Residue Swaps in a Minibinder Against a DUF512 Domain-Containing Protein

The target is a DUF512 domain-containing protein from Chloroflexota; the chain used here may be one domain of it. The binder is a 67-residue minibinder. Every structure described below, and every gain, loss or absence of change in binding, is a computational estimate, not a laboratory measurement.

Target sequence: MPQPRRVTLVTSVMARPVIEQFAEDIRRTERLEVQVLPIVNKFFGEEVTVAGLLCGQDVLAALEESGNLGDLVLLPRVMLDNEGVRFLDDVTVEEFKARLPVRVEFVRNAQETIDAIRSLAAPTREATAPKVTVRIQAR

The site combines two kinds of surface. One is helical and largely greasy, with Met14, Ala15, Val18 and Phe22 in a row, edged by the polar Gln21 and Asp25. The other is made of loops: Phe43 to Glu47, Val48 to Leu53, and Leu80 to Asp90. Loops expose backbone groups that a binder's side chains can hydrogen-bond.

Starting binder sequence: MSEETIDDLLLFRIAEHKIVQKYPEKILKRAKEKGESDSTVKRVLKQIEKISKDAEEAKEEFLKRRR

Predicted complex (target, then binder):
Amino acid sequence: MPQPRRVTLVTSVMARPVIEQFAEDIRRTERLEVQVLPIVNKFFGEEVTVAGLLCGQDVLAALEESGNLGDLVLLPRVMLDNEGVRFLDDVTVEEFKARLPVRVEFVRNAQETIDAIRSLAAPTREATAPKVTVRIQAR
Amino acid sequence: MSEETIDDLLLFRIAEHKIVQKYPEKILKRAKEKGESDSTVKRVLKQIEKISKDAEEAKEEFLKRRR
Repeated sequence: MPQPRRVTLVTSVMARPVIEQFAEDIRRTERLEVQVLPIVNKFFGEEVTVAGLLCGQDVLAALEESGNLGDLVLLPRVMLDNEGVRFLDDVTVEEFKARLPVRVEFVRNAQETIDAIRSLAAPTREATAPKVTVRIQAR
Repeated sequence: MSEETIDDLLLFRIAEHKIVQKYPEKILKRAKEKGESDSTVKRVLKQIEKISKDAEEAKEEFLKRRR
């Protein structure tokens, strides 16, 4: 493998232990670096430790302060409204993404997280693209 | 990905619902203290409802996996 890619998993303070467990599984199975970034809720107070009540300003501040985000930042979709347009504090997804120099995806579960990570590996499969290879072998 | 990790993630989402149910007064009080509008308070209440729905979906998935 050339060099490992890096992804950042944004999580809540409460979720950190289970997300670290998930991150270790990802490191082994997907062979990439995983940064787990728990966000402190400054908007409502530090005792509010659930991901769904984190606000866009706190998440942005933490991401900007952390640096070294890698190729993909993954956030819990539960942070957004039902339409997937904005955070509780009115920060829009468009505004959020515009402020970060890294691809951002909002995910609902472990499978969507893995799918997003594997989309980074799609160019690696290009060298043996099934369509071209299958056609040559089928002759 | 281990089956144990998947189960733990689902159990965590279920547990978040219980945490949120313990804090509705405190969460709304803080929104009012920060001078947030009525529309912001309504968004917080709607988000709490969304977390509860997410927890119910996680519970259903967890039960299906144990069979």

In the starting model, the binder's first helix ran along the target's helical patch and on to Phe43 and Phe44. Its second helix lay against the loops around Gly52 and Leu88. Each step below made one or two swaps in the working design, meaning the best design so far.

Step 1. The swaps were F12H and E16A, both in the binder's first helix. Phe12 packed on the target's Met14, Ala15 and Val18, while Glu16 packed on Val50 and hydrogen-bonded to the backbone of Ala51. Together they were predicted to be neutral, so the working design stayed as it was. His12 kept all three of Phe12's contacts, but Ala16 made only slight contact with Met14 and Val50. Histidine is still aromatic, which may be why it could stand in for phenylalanine.

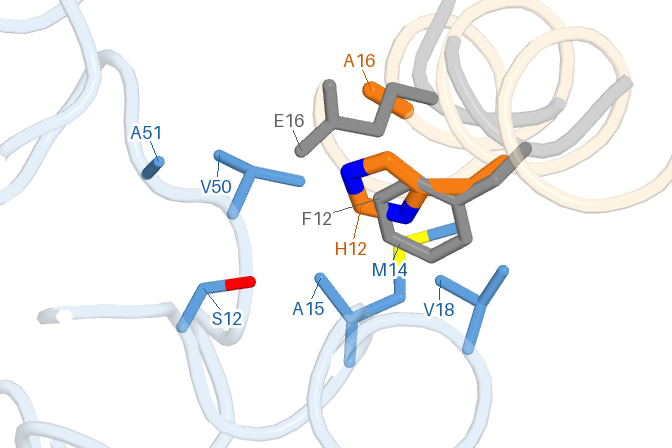
F12H and E16A beside target residues Met14, Ala15, Val18 and Val50, with the old side chains in gray, the new ones in orange and the target in blue. The close-ups each come from a single predicted structure, whose polar contacts are dashed; only those that persist from model to model count as bonds in the text.

Step 2. The swap was Y23H, in the middle of the first helix, where Tyr23 just grazed the target's Glu47. No real change in affinity was expected, and the working design was kept. His23 had no lasting contact with the target, and the binder's Gln47 lost its hydrogen bond to the backbone of Met79. Since Tyr23 had contributed so little in this model, there was probably little to lose.

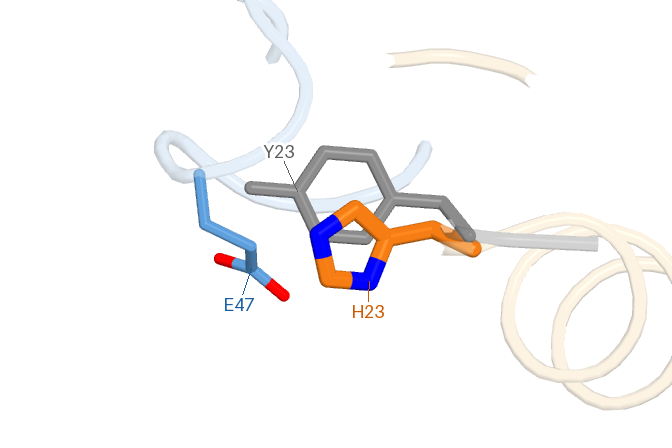
Y23H beside target residue Glu47.

Step 3. R13Y, in the first helix, was paired with I51V, in the second. Arg13 lightly touched the target's Arg108 and Asn109; Ile51 packed on Gly52. The pair was predicted to impair binding severely, and the working design did not change. The model could no longer place the binder with confidence, so there were no new contacts to read. Tyrosine does lose arginine's charge, and valine is smaller than isoleucine, but neither fact accounts for so large a drop, and the two swaps were not separated.

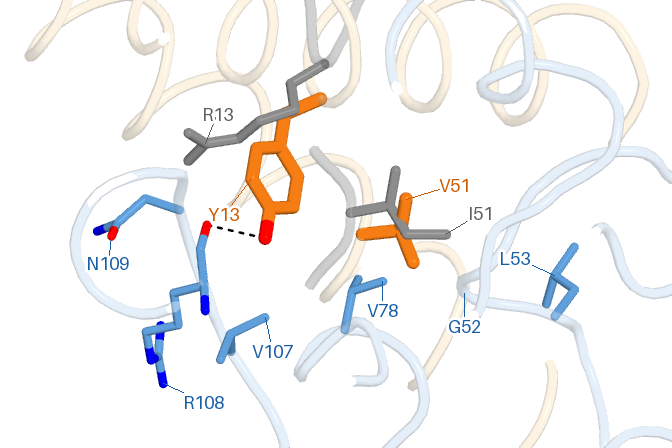
R13Y and I51V, with target residues Gly52, Leu53, Arg108 and Asn109 among those drawn.

Step 4. F12M was combined with Q47M. Phe12 still sat on Met14, Ala15 and Val18. Gln47, in the second helix, hydrogen-bonded to the backbone of Gly52, Val78 and Met79 and packed on Leu53 and Leu88. The result was predicted to be neutral, and the working design carried on unaltered. Met12 kept Met14 and Ala15, and Met47 packed on Met79 and Leu80. Methionine's side chain cannot replace the amide's backbone hydrogen bonds, so the new greasy contacts may have roughly offset that loss.

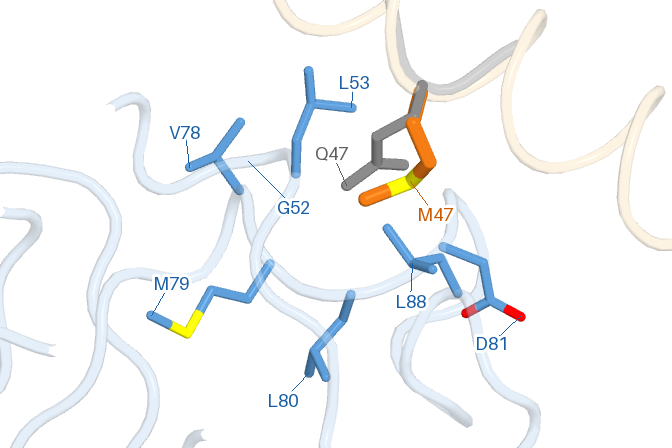
Q47M beside target residues Gly52, Val78, Met79, Leu80 and Leu88.

Step 5. R30L, in the first helix, came with Q47N, in the second. Arg30 packed on Phe44, hydrogen-bonded to its backbone and formed a salt bridge with Glu47 of the target. Gln47 had the contacts given in step 4. This pair was predicted to improve binding, and both swaps entered the working design. Leu30 touched Phe44 only lightly, while Asn47 kept its hydrogen bonds to the backbone of Gly52 and Val78. On balance contacts were lost, so they do not explain the gain; one possibility is that uncharged leucine suits the ground beside Phe44. The pair cannot show which swap helped.

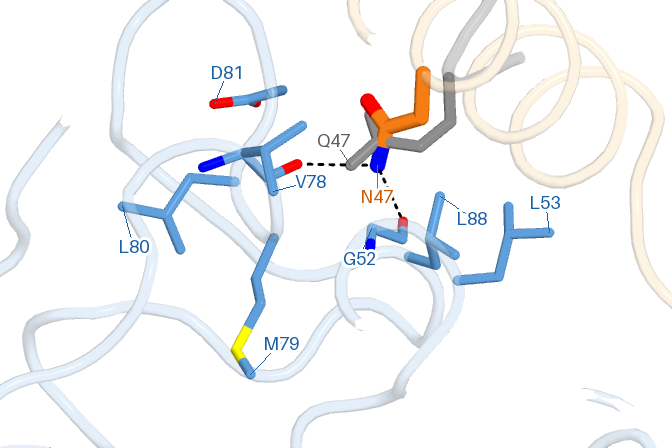
Q47N beside target residues Gly52, Leu53, Val78, Met79 and Leu88.

Step 6. The swaps were E4I, near the start of the first helix, and K53R, in the second. Glu4 only skimmed the target's Gln21, and Lys53 had no stable contact. Together they were expected to reduce affinity sharply, so neither was kept. Once again the model gave no trustworthy placement for the complex. Isoleucine removes a negative charge, whereas arginine preserves lysine's positive one, but the old contacts were too sparse to explain the size of the fall.

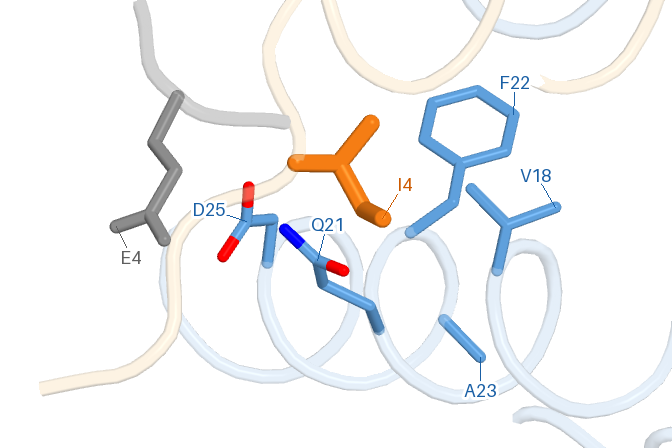
E4I, laid onto the earlier design's pose, beside target residues Val18, Gln21, Phe22 and Asp25.

Step 7. E4Y was tried with D8F, one helical turn further on. Glu4 again barely reached Gln21, while Asp8 hydrogen-bonded to Gln21 and packed on it. The pair was predicted to be deleterious, and the working design remained in place. Tyr4 found no stable partner. Phe8 packed on Val18 and Gln21 but could not hydrogen-bond through its side chain, and the binder's Thr5 also lost its hydrogen bond to Gln21. Trading polar for greasy beside a polar glutamine probably cost more than it returned.

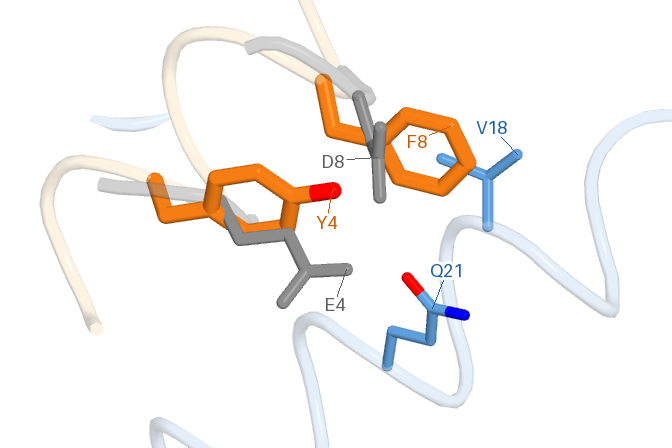
E4Y and D8F beside target residues Val18 and Gln21.

Step 8. I19Q, in the first helix, was joined by S52A, in the second. Ile19 packed on the target's Met14; Ser52 had no stable contact. The pair was predicted to be strongly beneficial, and both swaps were carried forward. Gln19 packed on Met14 and Val50, and Ala52 still touched nothing. Glutamine can hydrogen-bond where isoleucine cannot, which may suit a site rich in loop backbone, though no such bond appeared in this model. Gln19 is the likelier contributor, but S52A was never tested apart from it.

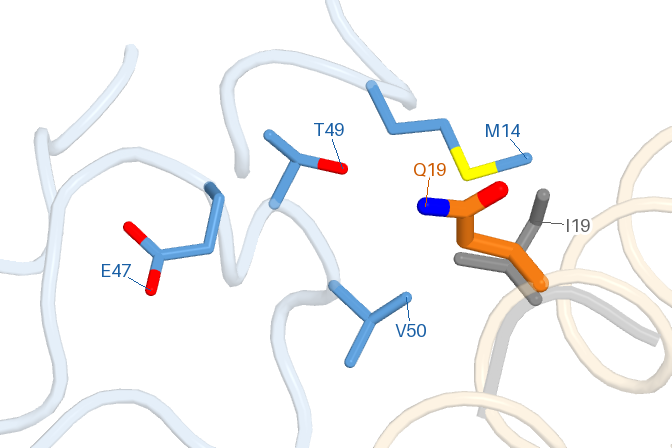
I19Q beside target residues Met14, Glu47, Thr49 and Val50.

Step 9. Y23L was paired with L30R, which put the original arginine back. In the new working design, Tyr23 hydrogen-bonded to the backbone of Glu47 and Thr49 and packed on Val48, Val50 and Leu53; Leu30 packed on Phe44. The combination was predicted to impair binding badly, and the working design was left alone. Leu23 only grazed Glu47 and Val48, while Arg30 packed on Phe44 and hydrogen-bonded to the backbone of Phe43. Leucine has neither tyrosine's hydroxyl nor its aromatic ring, a likely part of the loss.

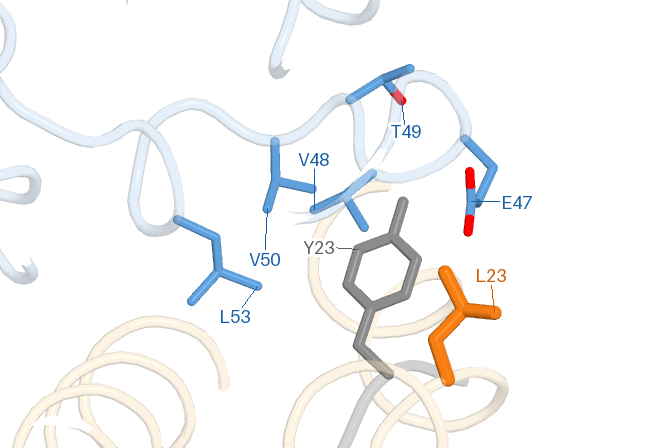
Y23L beside target residues Glu47, Val48, Thr49, Val50 and Leu53.

Step 10. L30R was then made alone, at the spot where Leu30 packed on Phe44. By itself it was expected to reduce affinity, so leucine stayed. Arg30 kept the packing and added a hydrogen bond to Phe44's backbone, and the binder's Lys26 gained a salt bridge with Glu47. More contacts, then, did not mean a better prediction. Arginine's charge must give up water to sit against a greasy ring, and that cost may have outweighed the new bonds.

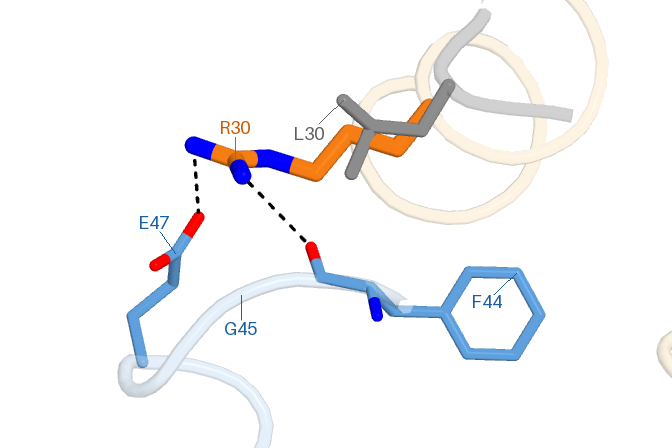
L30R beside target residues Phe44, Gly45 and Glu47.

Step 11. The swap was M1I, at the binder's first residue, where Met1 packed on the target's Phe22 and Ala110. It was predicted to be deleterious, and methionine was retained. Ile1 packed on Phe22, Asp25 and Ile114 but no longer on Ala110, and Lys26 again paired with Glu47. Both side chains are greasy, so polarity is not the issue; isoleucine's shorter, branched shape may simply fit this spot less well.

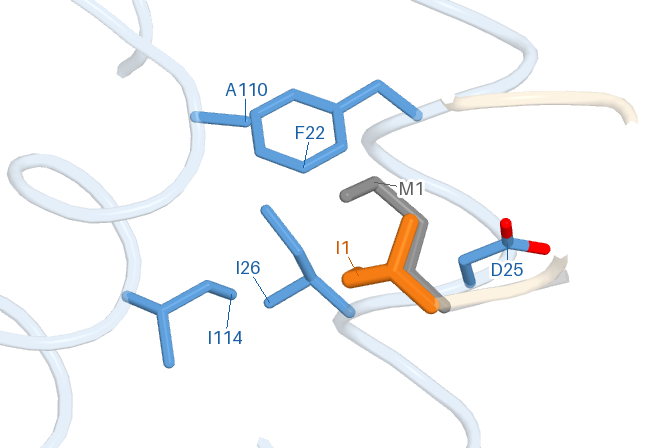
M1I beside target residues Phe22, Asp25, Ala110 and Ile114.

Step 12. The swap was N47I. Asn47 hydrogen-bonded to the backbone of Gly52 and Val78. The change was predicted to impair binding, and asparagine kept its place. Ile47 packed on Gly52, Leu53 and Leu88, but both hydrogen bonds were gone and the binder's Val44 lost its packing on Leu88. An isoleucine side chain cannot hydrogen-bond, so the exposed loop backbone was probably left unsatisfied.

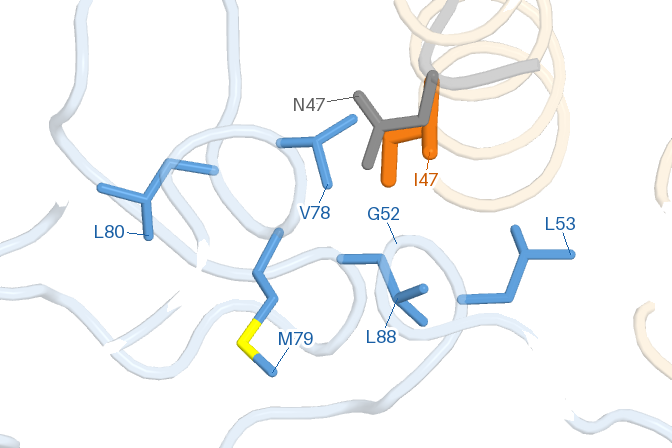
N47I beside target residues Gly52, Leu53, Val78 and Leu88.

Step 13. L30R returned, this time with K34Q one turn along the helix. Leu30 packed on Phe44 and Lys34 on Phe43. The pair was predicted to be neutral, leaving the working design unchanged. Arg30 packed on Phe44 and hydrogen-bonded to its backbone, and Gln34 hydrogen-bonded to the backbone of Phe43. K34Q removes one positive charge as L30R adds one, which may be why this arginine cost less than it did alone.

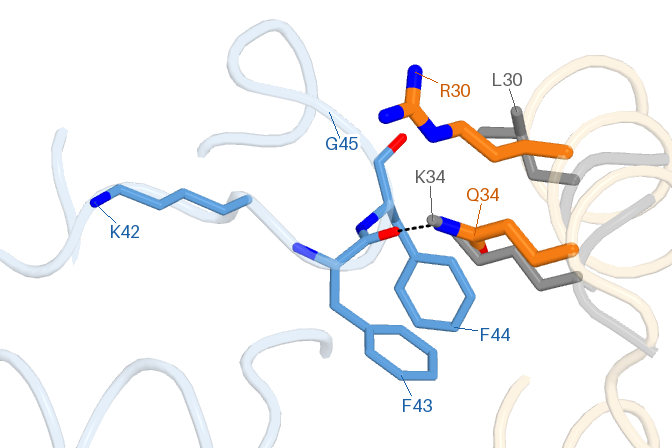
L30R and K34Q beside target residues Lys42, Phe43, Phe44 and Gly45.

Step 14. M1I was repeated alongside F12L. Met1 packed on Phe22 and Ala110, and Phe12 on Met14, Ala15 and Val18. Together they were expected to reduce affinity, and neither was adopted. Ile1 kept only Phe22, and Leu12 kept Met14 and Ala15. Elsewhere, Gln19 gained a hydrogen bond to the backbone of Thr49, but Ser2 lost its bond to Asp25. The weaker hold of Ile1 is a plausible cause, in keeping with step 11.

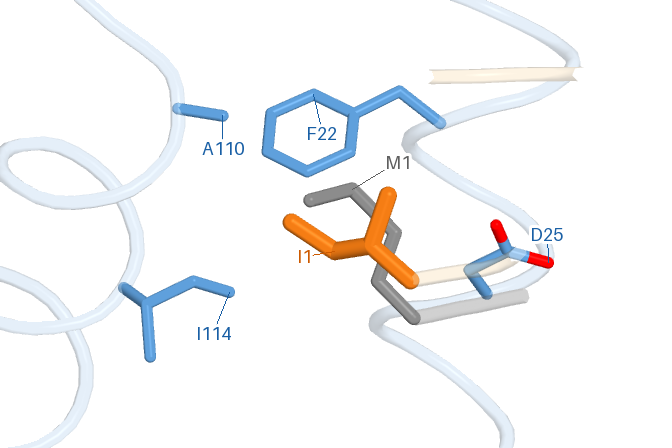
M1I beside target residues Phe22, Asp25, Ala110 and Ile114.

Step 15. F12L was made alone, with Met1 intact; Phe12's contacts were those of step 14. It was predicted to be beneficial and joined the working design. Leu12 packed on Met14 and Ala15, Asp8 now packed on Val18, and Gln19 hydrogen-bonded to the backbone of Glu47. Some contacts from Ser2 and Thr5 to Asp25 and Gln21 were lost. Leucine is smaller than phenylalanine yet just as greasy, which may let the helix settle better here.

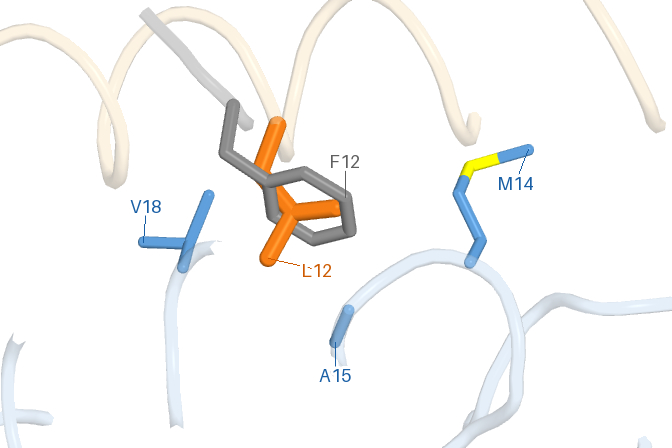
F12L beside target residues Met14, Ala15 and Val18.

Step 16. Q21L, in the first helix, was combined with E36L, in the loop between the helices. Gln21 had no stable contact, and Glu36 barely met Asp90. The pair was predicted to impair binding, so the working design stood. Leu21 still touched nothing, while Leu36 packed on Phe43. Against that, Thr40 and Arg43 lost hydrogen bonds to the backbone of Leu88 and Phe87. Those losses may outweigh one greasy contact, but the two swaps were not separated.

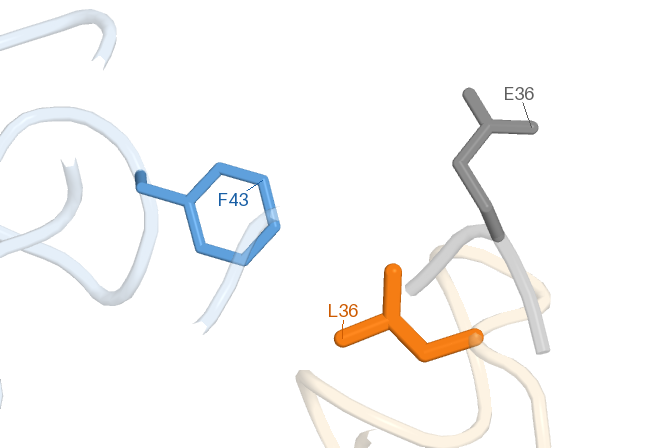
E36L beside target residue Phe43, with the old binder laid onto the new pose.

The overall best is therefore the design from step 15, which carries F12L, I19Q, R30L, Q47N and S52A. It is predicted to bind far better than the starting design, through a confidently modelled interface.

Final binder sequence: MSEETIDDLLLLRIAEHKQVQKYPEKILKLAKEKGESDSTVKRVLKNIEKIAKDAEEAKEEFLKRRR

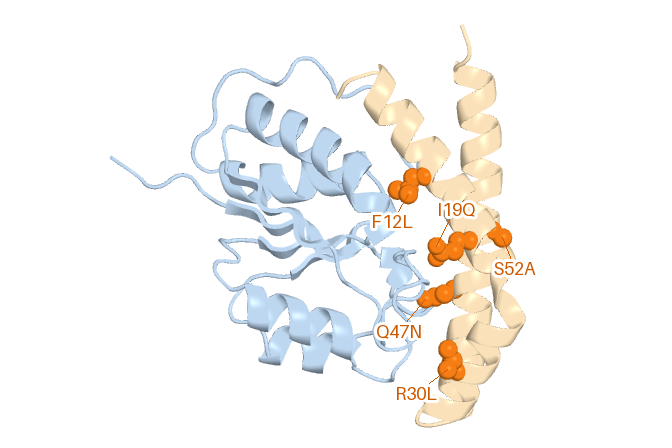
The whole final complex, with the target in pale blue, the binder in pale orange and the side chains that differ from the start as orange spheres.

What does this target want from a binder? Along its helical patch, the predictions favor greasy side chains of the right shape: methionine at position 1, against Phe22 and Ala110, and leucine at 12, against Met14 and Ala15. Isoleucine at 1 fared worse both times. Near Gln21, a polar residue such as Asp8 looks safer than phenylalanine, though that evidence comes from a paired swap.

Where the loops expose backbone, side chains that can hydrogen-bond are favored. Asn47 reaches Gly52 and Val78, and replacing it with isoleucine was predicted to hurt. In the final model, Gln19 bonds with the backbone of Glu47, Thr49 and Val50, although its benefit was seen only together with S52A. Tyr23 seems worth keeping now that it meets this loop, but Y23L was tested only beside L30R. Arg43 also holds the far loop, through the backbone of Phe87 and Leu88 and a salt bridge with Asp90.

Against Phe44, leucine at 30 is favored over arginine while Lys34 is present; with Gln34, arginine came out about even. The predictions advise against trading away backbone hydrogen bonds for greasy contact, and against judging a swap by its number of contacts. Changes at 4, 13, 51 and 53 call for caution, since the pairs containing them did poorly for reasons the contacts do not reveal.